Mutating a nanobody against a bacterial iron-molybdenum cofactor biosynthesis protein

How does a binder hold on to a surface where oily side chains lie among carboxylates? Covering the oily groups releases water favorably, but covering a charge is costly unless something replaces the water it loses. That is the problem posed by our site on a bacterial dinitrogenase iron-molybdenum cofactor biosynthesis domain-containing protein.

Here is the target: MKVIVTSTGDTLETPVDPRLGRAAKFILYDTETKEFSVIDNSASVAAAHGAGVTAGQTIADAGAEAVITGNCGPRAFQVLSAAGIKVYVGASGTVADAIEQFEEGKLQQAGDANVQGHFGLA

And here is the starting nanobody, 122 residues long: EVQLVESGGGLVQPGGSLTLSCAASGFTFSKNAMAWYRQAPGKKRELVAGIVRERFKKYMDSVKGRFTISRDNAKNSVYLQMNSLRAEDTAVYYCARDPRSGSFSEEDIASWGQGTLVTVSS

The predicted pose of the binder on its target:
């Protein structure tokens, strides 16, 4: 399956970005082939409004089946849910650490009860 | 002193297979991303495959499904299994160390091996 991790940088050893909509980069990883690539999210970061929607569209267009992040806002969650993309929250450490946490079943899948406003931007 | 010593190159017929090995010393192997590059005569050196930790892999498009990168951190070694070889795979293959753990941009490579020649010919 293809998963995206929100990242502060462009390598697997950079920290997870806890923000979904305004994350600097997305790291796309295929759990079957073990391949990864980097997707720039700078357009969403620069947006005055709608960063969560724009990021959600970018993630869907990349073909991701899941997103791994620290937190997810309700607008991004709505876009991702509408596309059938699962959201996993509470990721910490590096991008590589987060992928390992995900594959070990240690991350919570976001439901309505786990999602509040925009992540950490206030 | 960092040393990267490639072996396993040789002459092989189209459709054949080779395994390249790289023995590494002089650095903390497990904390470095490793890669294979190749350079054909008259061409630029290009990334073939990269590996971060034991799990995270990257391949150039023309080798996907035919080549497999792997590493053994206990033996300080990185490998390239090359199957279904083609004439276009003829090149000098270089082992490379990426201490920044996964960009695999040539400018981020800190150390190179001396290379091993792979010739694919009828």

Every structure and every effect on binding that follows is computed, not measured. Numbering runs sequentially along each chain, without an antibody scheme.

In the starting model, the nanobody's CDR2 lies against a target strand around K34 to F36 and reaches a helix around A96 to E103, while CDR3 sits near the target loop from D10 to E13. Each round mutates the best design so far, which we call the reference, and is compared with it.

Round one is F to K at position 56. This CDR2 ring nestles among the target's L12, Y29, F36, A96 and I99. The mutation is predicted to be severely damaging, and the variant has no reliable pose. Lysine probably fills this hydrophobic pocket poorly and brings a charge that is costly to bury.

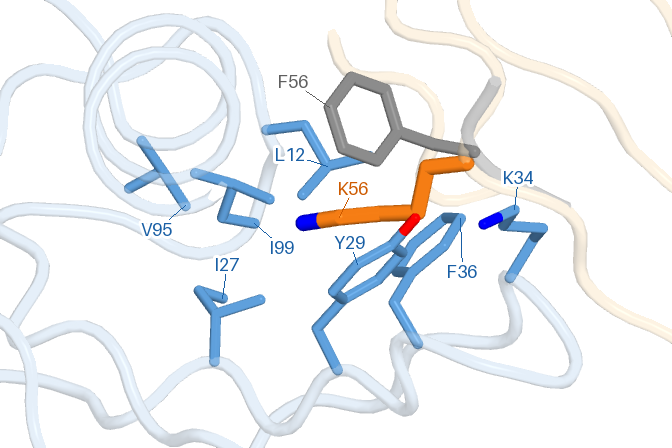
F to K at position 56, laid onto the reference pose, with the old side chain gray, the new one orange and target residues including L12, Y29, F36 and I99 blue. In every panel, a dashed line is a polar contact in that particular model; the discussion ignores those that don't recur across predictions.

Round two tries V to E at position 52, where the CDR2 valine rests against the target's L12 and F36. The prediction is that this is damaging. No trustworthy pose emerges, but a carboxylate seems ill suited to oily neighbors with the target's E13 close by.

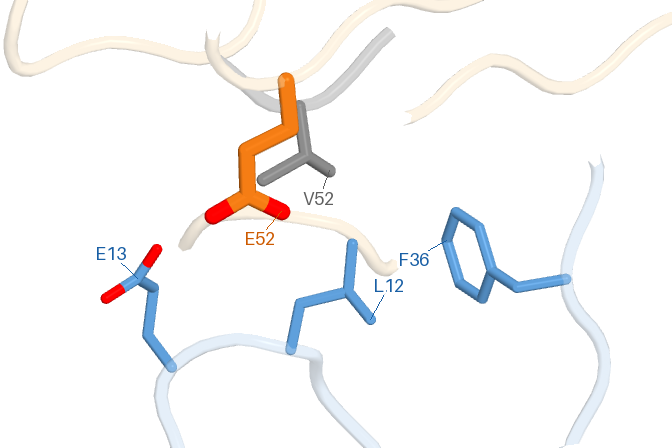
V to E at position 52, with target L12, E13 and F36.

In round three we have R to V at position 53. This CDR2 arginine forms salt bridges with the target's E13, D97 and E100, hydrogen bonds to its T94 and leans on its A96. Valine is predicted to be very damaging. The variant cannot be placed with confidence, plausibly because a short, neutral side chain offers the acidic cluster nothing.

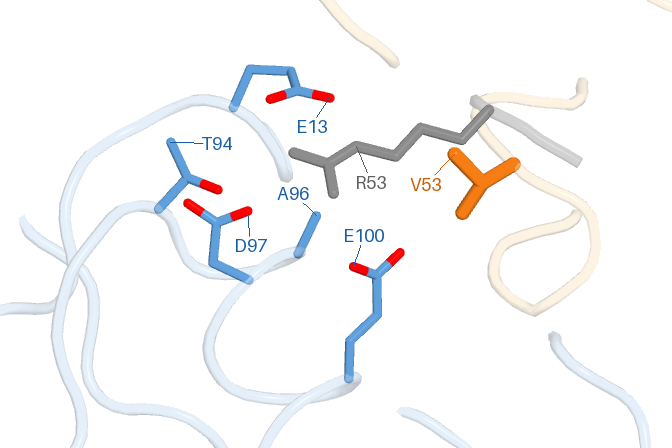
R to V at position 53, laid onto the reference pose beside target E13, T94, A96, D97 and E100.

Round four moves to CDR3 with R to Y at position 100, where the arginine only grazes the target's T11. This is predicted to be damaging, and the pose becomes uncertain. So light an original contact does not explain the result.

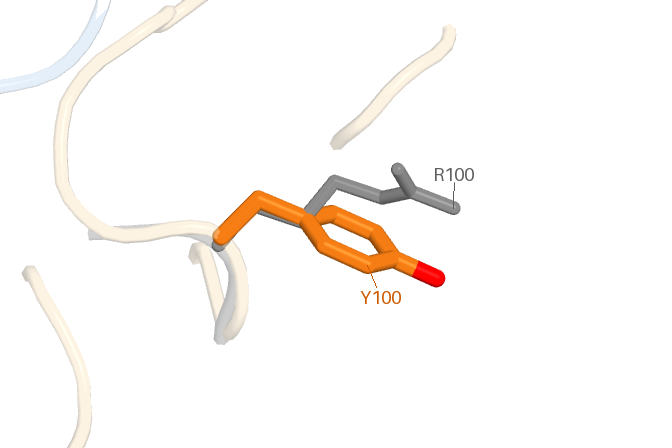
R to Y at position 100, with no target residue near enough to draw.

Round five is Y to I at position 59, whose ring lies against the target's E35. The swap is predicted to be tolerated, with no real gain, so the reference stays. Isoleucine touches the same glutamate, although the binder's framework K64 stops packing against it. Apparently this contact does not require an aromatic ring.

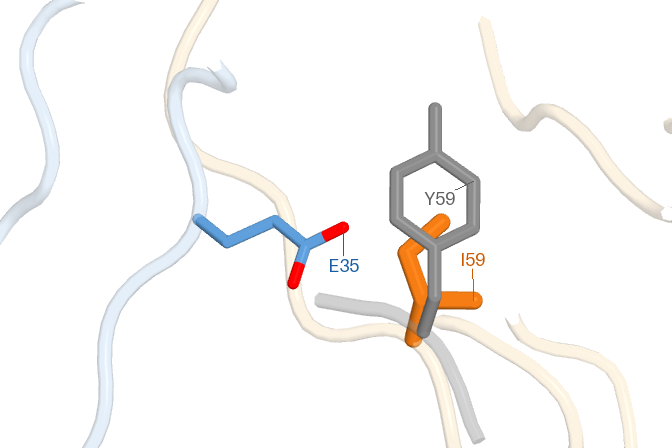
Y to I at position 59, with target E35.

Round six pairs R to K at position 53 with S to D at position 101. The arginine serves the acidic cluster, and the CDR3 serine touches the target's E13. Together they are predicted to be highly damaging, leaving no dependable pose. Lysine may lack the spread of hydrogen bond donors that arginine offers, and aspartate adds negative charge, but this round cannot separate their effects.

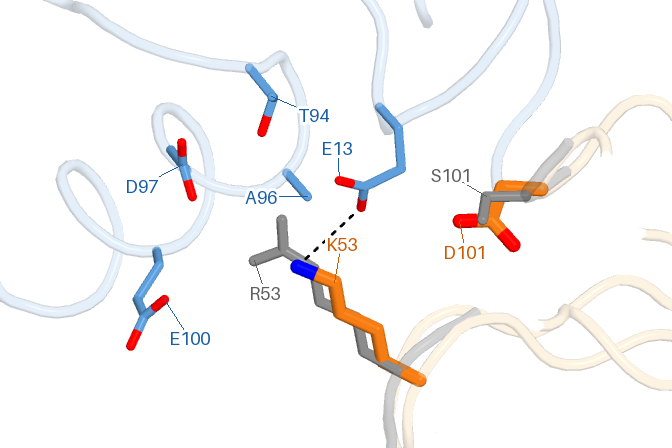
R to K at position 53 and S to D at position 101, with target residues including E13, D97 and E100.

Round seven combines N to S at position 32, in CDR1, with A to L at position 110, in CDR3. Neither original residue keeps a consistent contact with the target. The pair is predicted to be neutral and is not kept. The new side chains make no lasting contact either, which probably accounts for it.

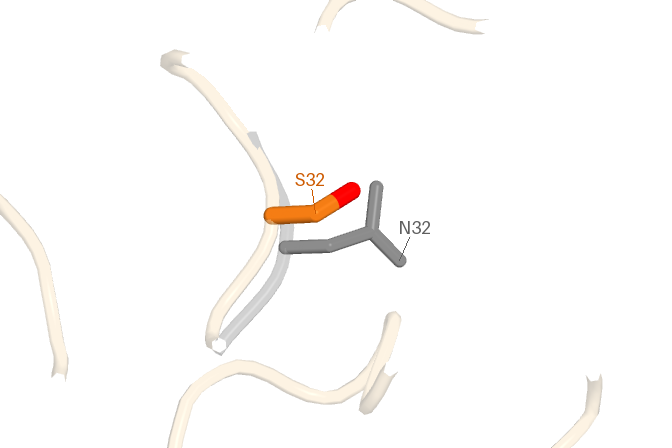
N to S at position 32, with no target residue within drawing range.

Round eight takes S to D at position 101 with S to K at position 103. The first serine touches the target's E13, and the second brushes its T11. This combination is predicted to be tolerated, leaving the reference unchanged. The aspartate meets target T11, with a backbone hydrogen bond, while the lysine lies against target D10 and T11 and forms a salt bridge with D10. Gains and costs may cancel. Since aspartate is acceptable here, suspicion for round six leans toward the lysine at 53.

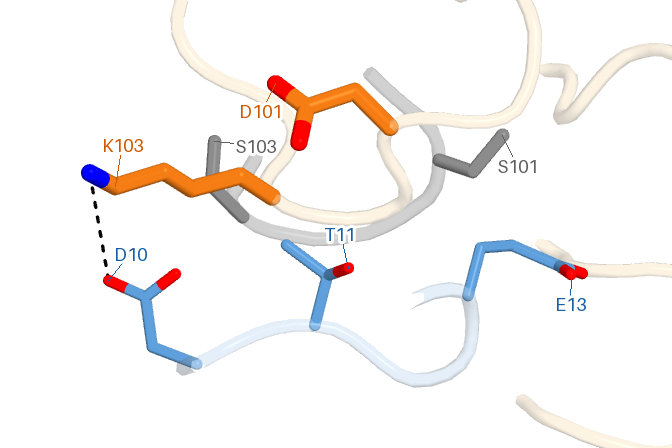
S to D at position 101 and S to K at position 103, with target D10, T11 and E13.

Round nine is S to G at position 101, removing the side chain beside the target's E13. It is predicted to be advantageous, and this becomes the reference. Glycine only skims target T11, L12 and E13, but the binder's R100 gains a salt bridge with target D10. Meanwhile, binder K57 and K64 stop packing against target K34 and E35, respectively. Perhaps glycine lets the loop settle more comfortably.

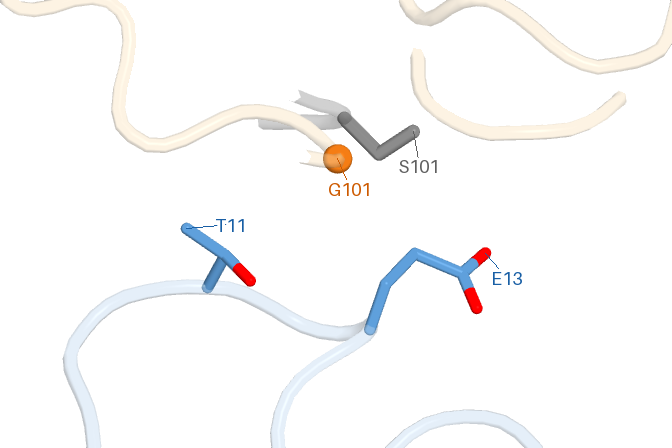
S to G at position 101, with target T11 and E13.

Round ten tries V to A at position 52, against the target's L12 and F36. The model predicts a damaging effect and gives no firm pose. Alanine is probably too small to cover the patch, so size seems to matter here as well as polarity.

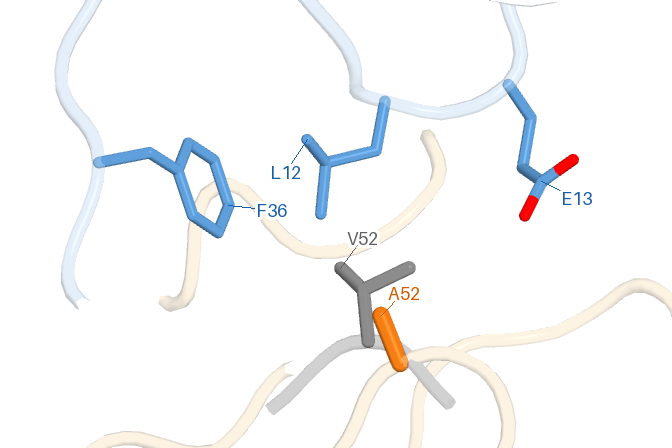
V to A at position 52, with target L12, E13 and F36.

Round eleven joins R to G at position 53 and R to K at position 55. The former arginine bridges to target E13, D97 and E100, the latter to target E103. The pair is predicted to be severely damaging, with no credible pose. Losing arginine 53 could be enough, given round three, so we learn little about lysine at 55.

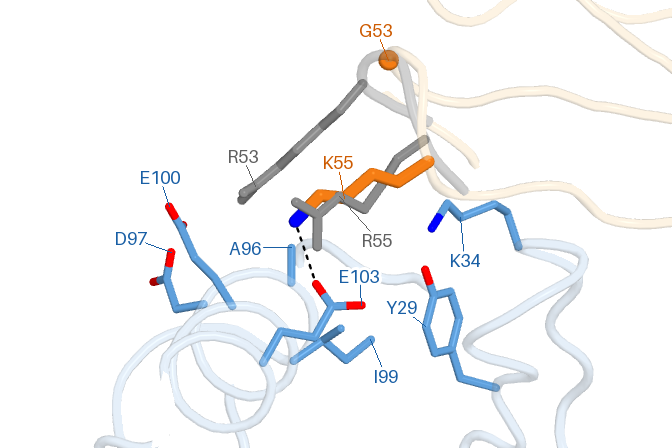
R to G at position 53 and R to K at position 55, with target residues including D97, E100 and E103.

In round twelve, R to G at position 55 comes with F to M at position 56, changing both the partner of target E103 and the ring in the pocket. A strongly damaging effect is predicted, and the binder's placement is unresolved. Glycine cannot form a salt bridge, and methionine may fit less snugly than a flat ring. Either could be responsible.

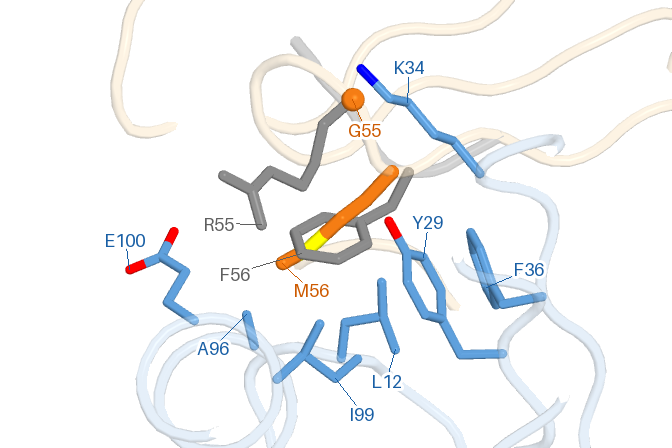
R to G at position 55 and F to M at position 56, with target residues including Y29, F36, I99 and E100.

Round thirteen is K to L at position 57, whose backbone hydrogen bonds to the backbone of target K34 and F36. Leucine is predicted to be advantageous and joins glycine 101 in the reference. The backbone pairing persists and the leucine rests against target K34, although binder R100 loses its bridge to target D10. Leucine likely suits the hydrocarbon stem of the target's lysine, without setting like charges side by side.

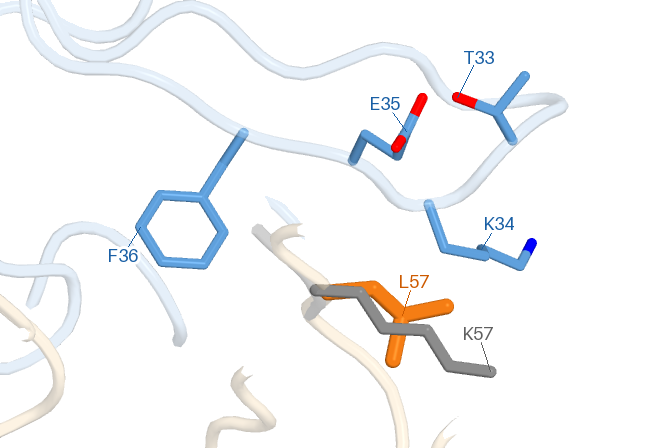
K to L at position 57, with target T33, K34, E35 and F36.

Round fourteen brings Y to A at position 59 and G to S at position 101. The tyrosine covers target E35, and the glycine skims the target loop. This is predicted to be very damaging. Alanine has no stable contact and serine only brushes the loop, though binder R55 now packs against target E100. Undoing round nine probably costs something, and lost bulk at 59 may add to it.

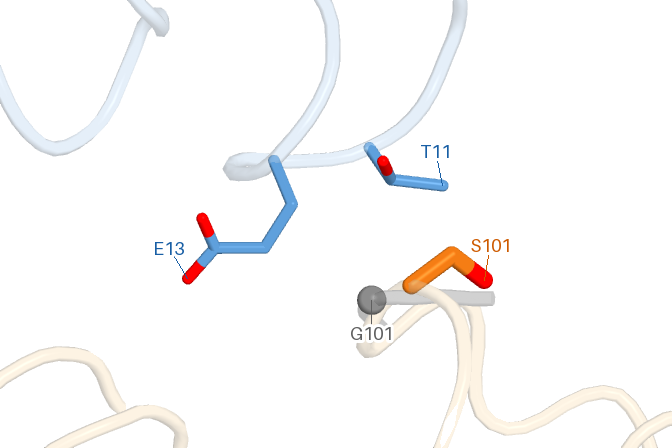
G to S at position 101, with target T11 and E13.

Round fifteen is F to V at position 56, in the pocket lined by target L12, Y29, F36, A96 and I99. The change is predicted to be severely damaging, and no convincing pose results. Being hydrophobic appears insufficient, as valine presumably leaves much of the pocket empty.

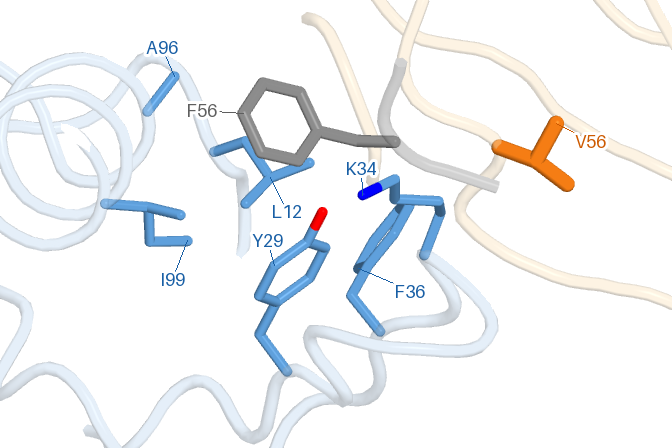
F to V at position 56, laid onto the reference pose among target residues including L12, Y29, F36 and I99.

Round sixteen tries L to S at position 57, where leucine pairs with the target strand and leans on its K34. Serine is predicted to be damaging. It keeps the backbone pairing and adds a hydrogen bond to the backbone of target K34, and binder V52 gains contact with target E13. However, the packing on target K34 goes, as does that of binder F104 on target F36. Nonpolar contact seems worth more here than an extra hydrogen bond.

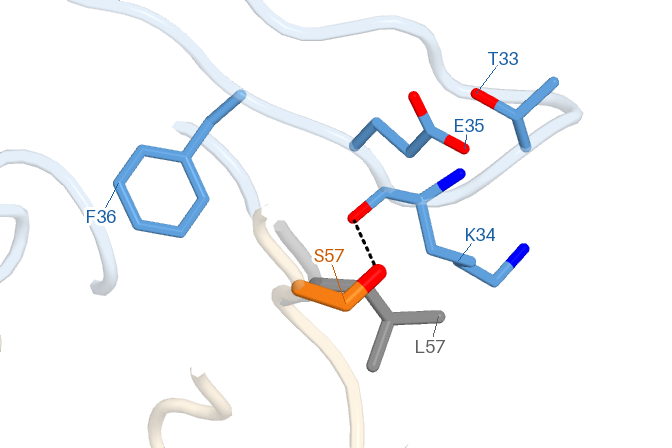
L to S at position 57, with target T33, K34, E35 and F36.

Round seventeen is G to A at position 101, which lightly touches target T11, L12 and E13. The added methyl group is predicted to be damaging. Yet alanine gains a backbone hydrogen bond with target L12 and packs against E13, and binder R55 gains packing on target E100. These contacts do not explain the outcome, though the loop may prefer a shape that glycine adopts more easily.

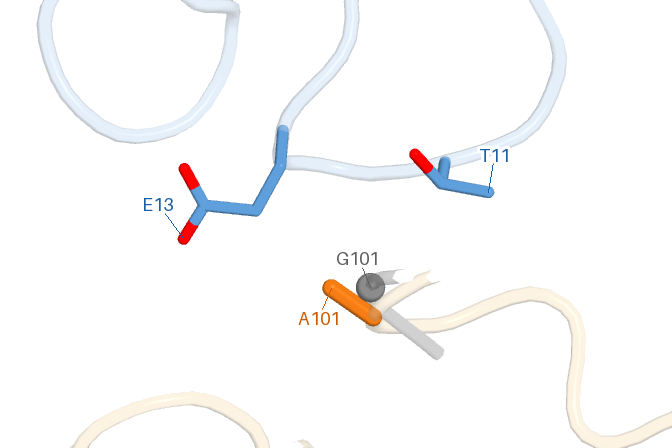
G to A at position 101, with target T11 and E13.

Round eighteen combines R to S at position 100 with S to R at position 103. The arginine has a backbone hydrogen bond to target T11, which the serine just grazes. The pair is predicted to be advantageous and is carried forward. Serine 100 keeps that hydrogen bond, while arginine 103 lies along target D10 and T11 and forms a salt bridge with D10. The positive charge may be better placed, but neither mutation is tested alone.

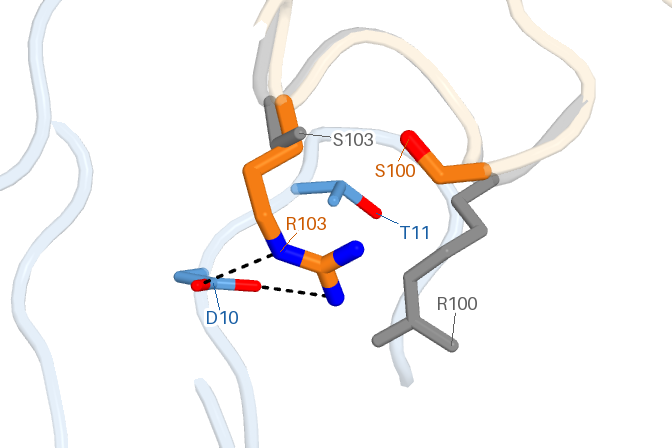
R to S at position 100 and S to R at position 103, with target D10 and T11.

That variant, carrying L57, S100, G101 and R103, is the best overall: EVQLVESGGGLVQPGGSLTLSCAASGFTFSKNAMAWYRQAPGKKRELVAGIVRERFLKYMDSVKGRFTISRDNAKNSVYLQMNSLRAEDTAVYYCARDPSGGRFSEEDIASWGQGTLVTVSS

It is predicted to be far better than the start, with moderate confidence in the modelled interface.

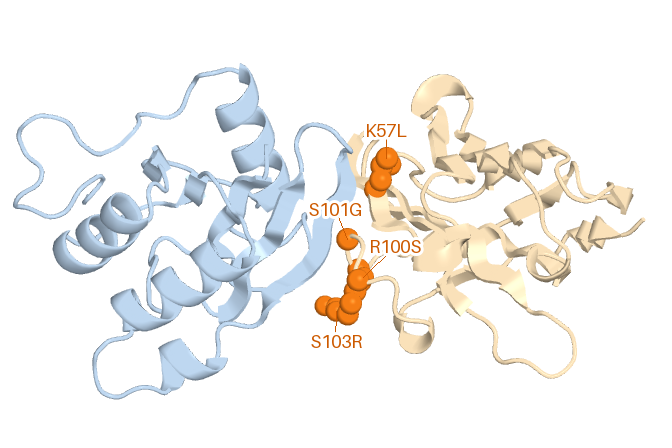
The whole final complex, with the target pale blue, the binder pale orange and the side chains that differ from the start as orange spheres.

So what does this target want? The predictions favor an interface carried by CDR2, with phenylalanine at 56 filling the hydrophobic pocket, valine at 52 beside it, and arginine at 53 facing the acidic cluster. Arginine at 55 reaches target E103, though its own contribution is never isolated. Along the target strand, they favor backbone pairing with a nonpolar side chain such as leucine at 57, and probably some bulk at 59. In CDR3 they favor glycine at 101, and serine at 100 together with arginine at 103 near target D10. They argue against putting charged or smaller residues at 52 and 56, against giving up arginine 53, and against assuming that an added contact makes a better design.